Engineer: The target is a four-helix bundle copper-binding protein from Moraxellaceae.

Target sequence: MMTNLSDCAKACIECSTACTTCAYTCLKEDVQMMRQCIQNCLECSELCKLCAAFDQHQSALRPDLCALCASACERCYVECSQHQHEHCQICTQACQQCAQACRKMAA

Starting minibinder: QSVEYKMYVGFKRFVKRAKEEFKDDKEAQEYFNALESYLDKYSGKLDDAFMRALFALSKAFLKFALKKLIKRKLKQ

The predicted pose of the binder on its target:
């Protein structure tokens, strides 16, 4: 059990996974219609992955890191929430939870 | 305030804080100064092209800063 992971890092990992799944599932849909969702999900997934890794160093930069991650997750779920696909709704929820956890850490 | 604006401002602050954190690292200072200069050329429009660049820069920045944090820890 990883007892040192912050709520922000845990949420970032879960958000990264959900965004990766969403992006690759969207590639099986109408790619032109889902282009923005695919791009935003891939960007958010990679950034969240790095944020989770960075957070484990518990540097003085942690509040700024979490603020960046929260903003990125928020942009992603604003896009994903516009789509009815189940994977988009799951990604929306994961990104909302991640943004909330990271804002709490940044506060 | 828009989500895009929050990300832009938050990232600029993050770079400024990193400059303070790594003030004795000349390589880091050069990189962060260049990044800050690019971000300061922003003309007030957060269009899709700029946001794509901002995400790419955020990713590159995090990788660079993480490498510097690891190197600092390995010296201790």
């Amino acid at each position: 059990m990883m007892t040192n992971l912050s709520d922000c890092a845990k949420a970032c990992i879960e958000c990264s996974t959900a965004c990766t799944t969403c992006a690759y599932t969207c590639l099986k849909e109408d790619v032109q219609m889902m282009r923005q969702c695919i791009q935003n999900c891939l960007e958010c997934s990679e950034l969240c992955k790095l944020c989770a890794a960075f957070d484990q160093h518990q540097s003085a930069l942690r509040p700024d890191l979490c603020a960046l991650c929260a903003s990125a997750c928020e942009r992603c779920y604003v896009e994903c929430s516009q789509h009815q696909h189940e994977h988009c709704q799951i990604c929306t929820q994961a990104c909302q939870q991640c943004a909330q956890a990271c804002r709490k850490m940044a506060a | 305030q828009s989500v895009e604006y929050k990300m832009y401002v938050g990232f600029k602050r993050f770079v400024k804080r990193a400059k303070e954190e790594f003030k004795d690292d000349k390589e880091a200072q050069e990189y962060f100064n260049a990044l800050e200069s690019y971000l300061d050329k922003y003309s007030g429009k957060l269009d899709d092209a700029f946001m794509r660049a901002l995400f790419a820069l955020s990713k590159a920045f995090l990788k660079f800063a993480l490498k510097k944090l690891i190197k600092r820890k390995l010296k201790q």

Analyst: Every structure and effect on binding discussed here is computed rather than measured.

Engineer: I'm tempted to drop the binder replacement R to Q at position 13. Would I miss a better binder?

Analyst: No, predicted binding falls sharply. Binder R13 forms a salt bridge with target D64, which neutral glutamine hardly reaches, so a firm polar contact there seems important. The starting sequence remains the working design.

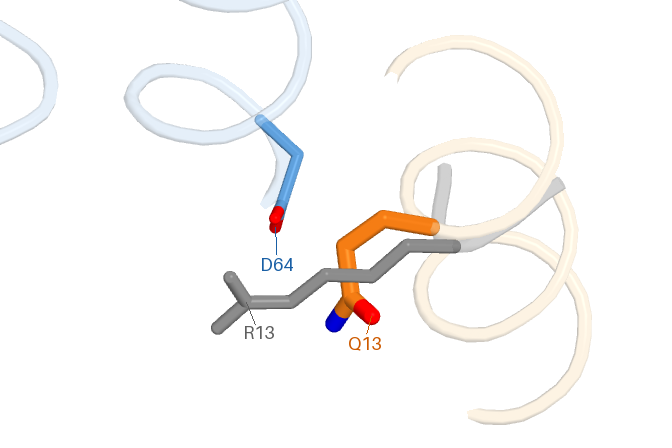
R to Q at position 13 beside target D64, with the old side chain gray, the new one orange and target residues blue. Each close-up shows one of several predicted models, with close polar atoms joined by dashes; the text counts only contacts that most of the models share.

Engineer: Does F to M at position 22 make a weaker or stronger partner?

Analyst: Weaker, by prediction. The phenylalanine only grazes target L61, and methionine makes no lasting contact, so the interface offers little explanation.

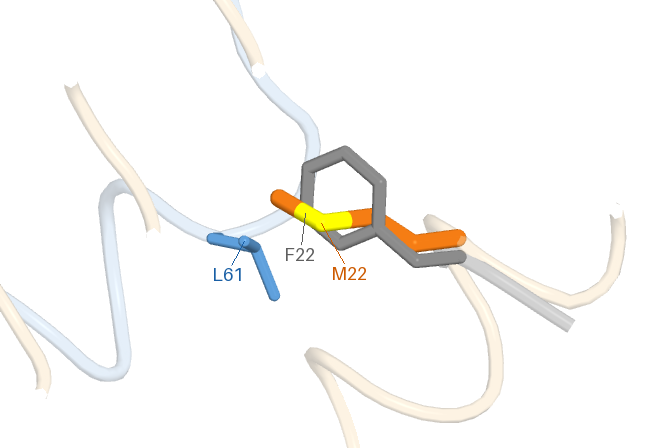
F to M at position 22, near target L61.

Engineer: Compare S to D at position 58 with the working design. Which binds more tightly?

Analyst: The working design, by a wide predicted margin. The serine lightly brushes target L47 and L68, and the aspartate variant cannot be placed reliably. Burying a charge beside those leucines is probably costly.

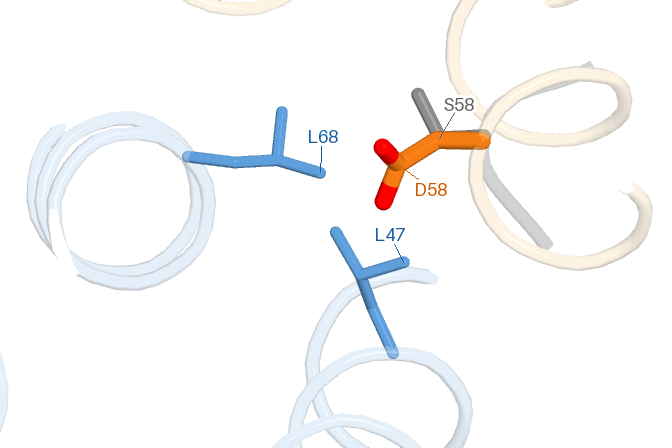
S to D at position 58, overlaid on the earlier pose, with target L47 and L68.

Engineer: Would I lose anything by skipping R to Q at position 52?

Analyst: No, modelled binding is far weaker. Binder R52 hydrogen-bonds to target Q39 and N40 and pairs with E43, whereas glutamine merely skims Q39 and E43. Arginine's reach and charge appear to suit this polar patch, despite target R75 nearby.

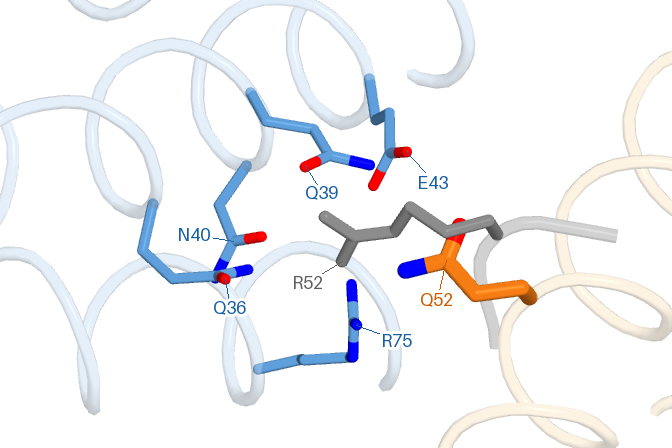
R to Q at position 52, with target Q39, N40, E43 and R75.

Engineer: Is a variant with R to H at position 13 and F to L at position 14 weaker or stronger?

Analyst: Stronger in the predictions, so both enter the working design. Histidine trades the salt bridge to target D64 for a hydrogen bond and close packing. Leucine keeps phenylalanine's contacts with target L61, D64 and L65 but gives up L68. This step cannot show which replacement deserves the credit.

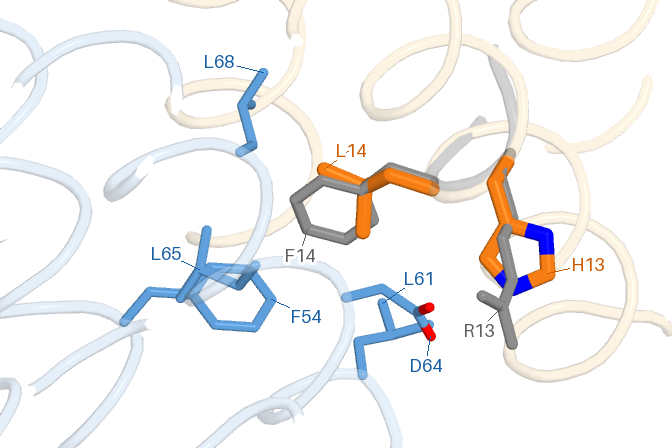
R to H at position 13 and F to L at position 14, with target L61, D64, L65 and L68.

Engineer: Which binds better, the new working design or a variant with K to E at position 59 and L to H at position 62?

Analyst: The working design is predicted to bind far better. Binder K59 rests against target L50, and binder L62 against L47, L50 and L65. The variant finds no dependable binding position. This oily patch may reject the new polar groups, though either could be responsible.

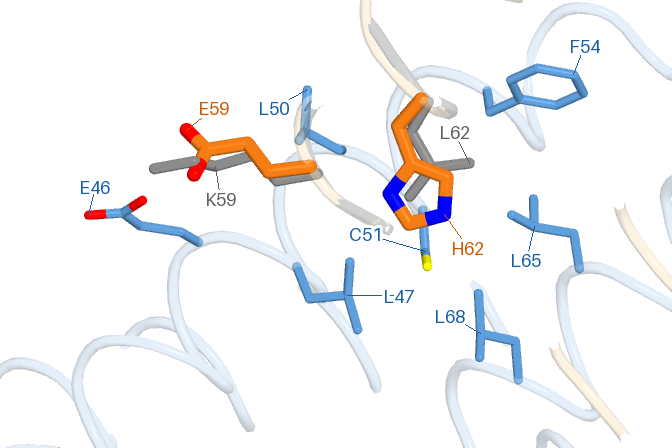
K to E at position 59 and L to H at position 62, overlaid on the earlier pose, with target L47, L50 and L65.

Engineer: Would dropping L to K at position 62 mean missing an improvement?

Analyst: No, computed binding declines steeply. Lysine keeps target L50 but loses the leucine's contacts with L47 and L65. A charged tip seems poorly suited to these hydrophobic neighbours.

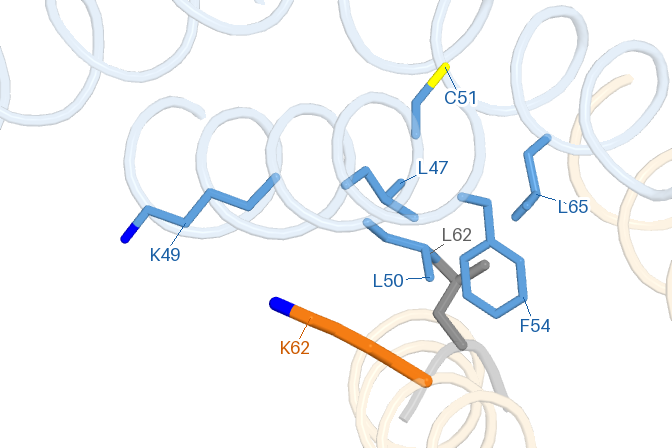
L to K at position 62, with target L47, L50 and L65.

Engineer: Do V to Q at position 3 and R to V at position 52 together weaken or strengthen binding?

Analyst: They are expected to weaken it greatly. Binder Q3 retains contact with target E74 and R75 and adds V78, but binder V52 loses arginine's bonds to N40 and E43. That echoes the earlier loss of R52, although this step doesn't separate the replacements.

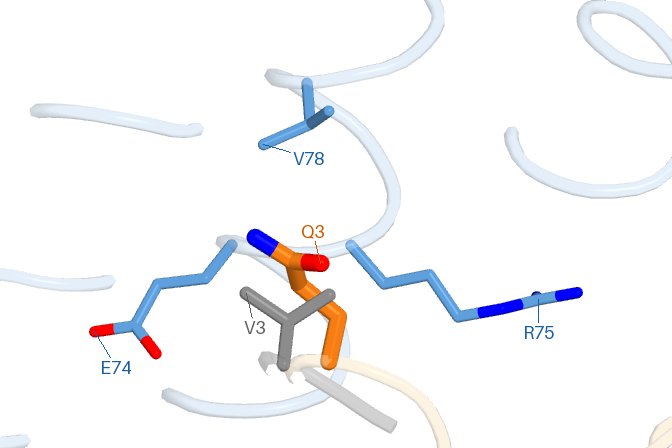
V to Q at position 3, with target E74, R75 and V78.

Engineer: Between A to L at position 18 and the working design, which holds the target more tightly?

Analyst: The working design, as modelled. Leucine keeps alanine's contact with target L61 and also reaches F54, but binder M7, F11 and L14 lose touch with target A72, L68 and L65, respectively. The extra bulk may shift the binder's first helix.

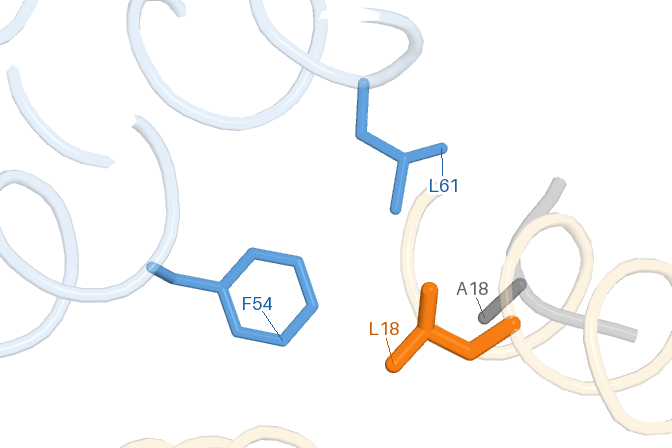
A to L at position 18, with target F54 and L61.

Engineer: If I leave out M to D at position 51, am I passing up a better binder?

Analyst: No, predicted binding declines. Methionine lies against target R75. Aspartate forms a salt bridge with it instead, but binder E4 and D48 lose theirs. The added acid may simply compete for an arginine that already has partners.

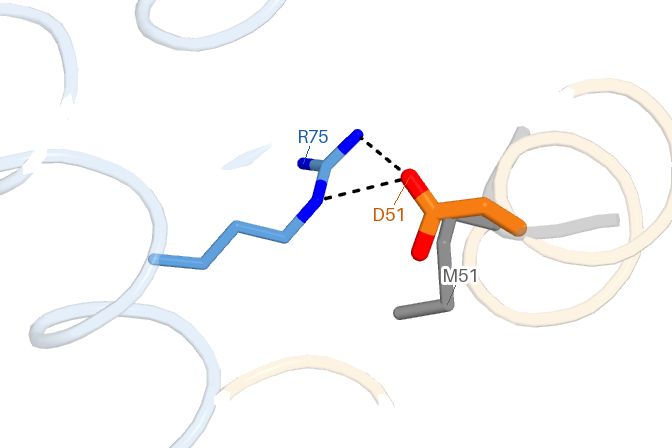
M to D at position 51, beside target R75.

Engineer: Is the binder weaker or stronger with V to M at position 3?

Analyst: Weaker, the predictions say. Methionine keeps valine's contacts with target E74 and R75 and adds V78, so the contacts alone don't explain the decline.

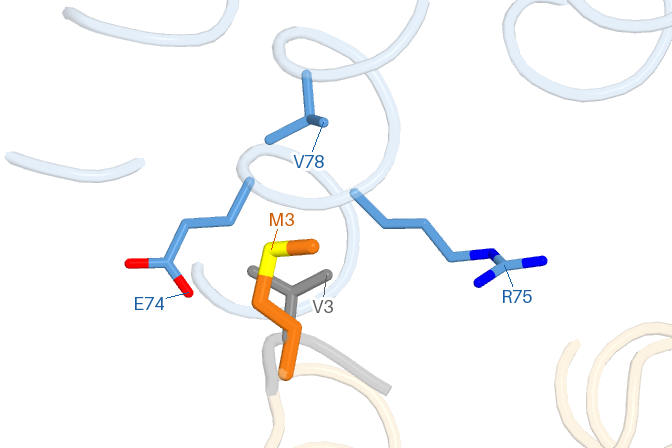
V to M at position 3, with target E74, R75 and V78.

Engineer: Set K to R at position 6 against the working design. Which binds more tightly?

Analyst: Neither; predicted binding is about equal, so lysine stays. Arginine makes a salt bridge with target E74, as lysine does in the starting design, and both sit near the like charge of target R103.

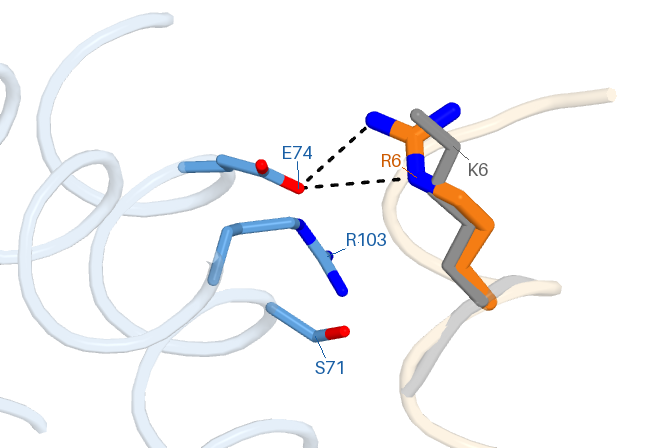
K to R at position 6, with target S71, E74 and R103.

Engineer: Would I miss anything by discarding V to A at position 3 combined with E to K at position 21?

Analyst: No, computed binding is much worse. Position 3 still touches target E74 and R75, and position 21 still touches L61. Elsewhere, binder A18 loses target L61 and binder L69 loses target H57, but nothing singles out a cause.

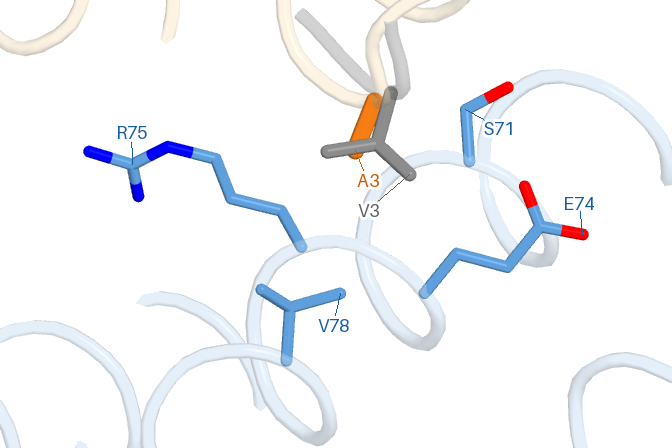
V to A at position 3, with target E74 and R75.

Engineer: Weaker or stronger with E to A at position 4 and L to F at position 62?

Analyst: Far weaker, by prediction. Alanine gives up glutamate's packing and salt bridge with target R75. Phenylalanine keeps the leucine's contacts and adds target C51. The missing salt bridge, the larger ring or both could be the cause.

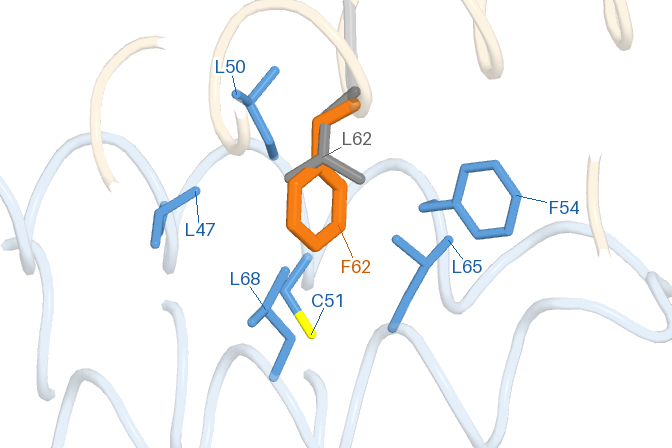
L to F at position 62, with target L47, L50, C51 and L65.

Engineer: Which is the tighter binder, M to I at position 7 or the working design?

Analyst: The variant, according to the predictions, and it becomes the working design. Isoleucine keeps methionine's contacts with target L68, S71 and A72 and also meets R75, while binder V3 gains target S71. A stiffer, branched side chain may fit more snugly against this target helix.

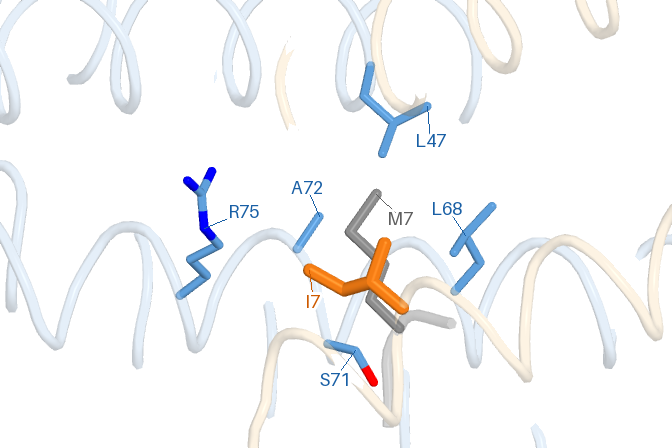
M to I at position 7, with target L68, S71, A72 and R75.

Engineer: Suppose I drop L to E at position 69. Would I miss a better binder?

Analyst: Yes, keep it; predicted binding improves, and it joins the working design. Glutamate lies against target F54 and H57 as leucine does, and adds hydrogen bonds to H57 and S59. Those bonds may outweigh some packing lost elsewhere against target L47 and L50.

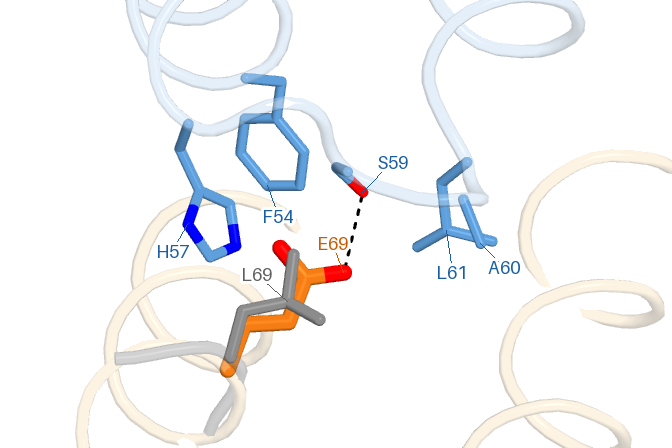
L to E at position 69, with target F54, H57 and S59.

Engineer: Does V to I at position 3 give a weaker or stronger partner?

Analyst: Apparently neither, as modelled, so valine stays. Both touch target S71, E74 and R75. Given the methionine result, this spot may prefer side chains that branch near the backbone.

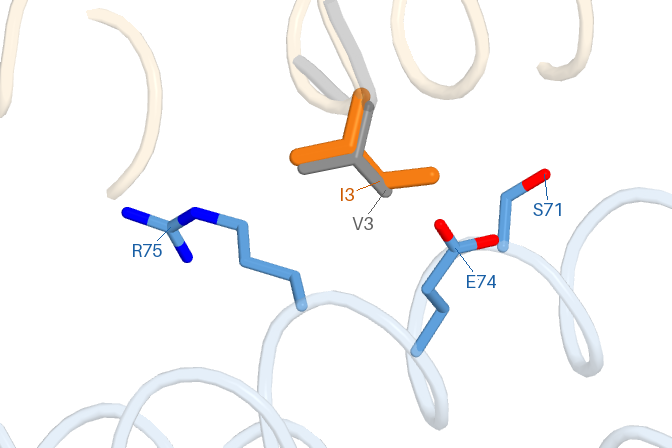
V to I at position 3, with target S71, E74 and R75.

Engineer: Compare E to M at position 4 plus A to E at position 18 with the working design. Which binds more tightly?

Analyst: The working design, by a large computed margin. The variant sits differently on the target: position 4 leaves target R75 for E14, and position 18 leaves target L61 for a hydrogen bond with Y24 and a salt bridge with K28. Losing the R75 pairing or putting a charge beside L61 could disfavour the original arrangement.

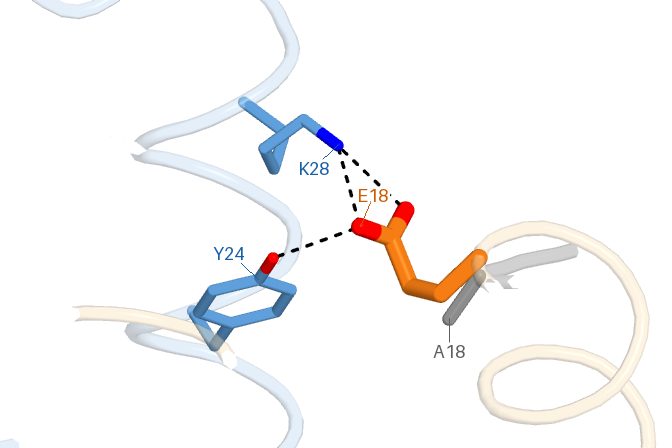
A to E at position 18, with the old binder overlaid on the new pose beside target Y24 and K28.

Engineer: Which design comes out best overall?

Analyst: The one carrying R to H at position 13, F to L at position 14, M to I at position 7 and L to E at position 69. It is predicted to bind far better than the start, and its interface is modelled with confidence.

Final sequence: QSVEYKIYVGFKHLVKRAKEEFKDDKEAQEYFNALESYLDKYSGKLDDAFMRALFALSKAFLKFALKKEIKRKLKQ

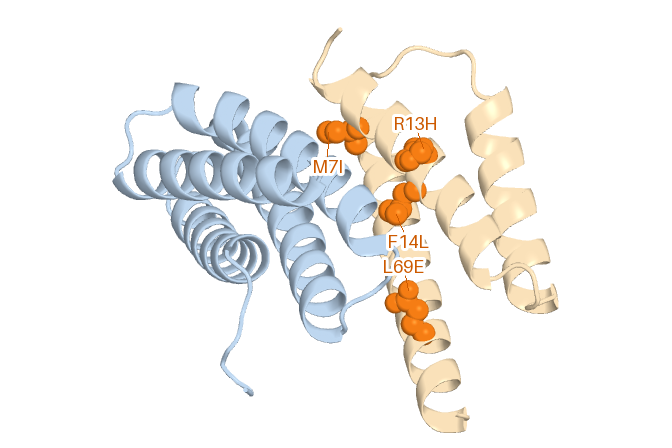
The whole final complex, with the target pale blue, the binder pale orange and side chains that differ from the start as orange spheres.

Engineer: So what does this target want from a binder?

Analyst: The predictions favour a hydrophobic centre supplied by the binder's first and third helices. Binder I7 meets target L68 and A72, binder L14 and the small A18 meet target L61, and binder L62 meets target L50, F54 and L65. Valine or isoleucine suits position 3.

Around that centre, they favour matched polar partners: binder H13 for target D64, binder R52 for target Q39, N40 and E43, and binder E69 for target H57 and S59. Binder E4 and D48 pair with target R75, and lysine or arginine at position 6 serves target E74. The evidence for H13 and L14 applies only to the pair.

They argue against aspartate at 58 or lysine at 62 beside the target's leucines, a shorter neutral residue at 52, another acid at 51, extra bulk at 18, and methionine at 3 or 22. An added contact alone does not ensure better predicted binding, so check what each replacement costs elsewhere.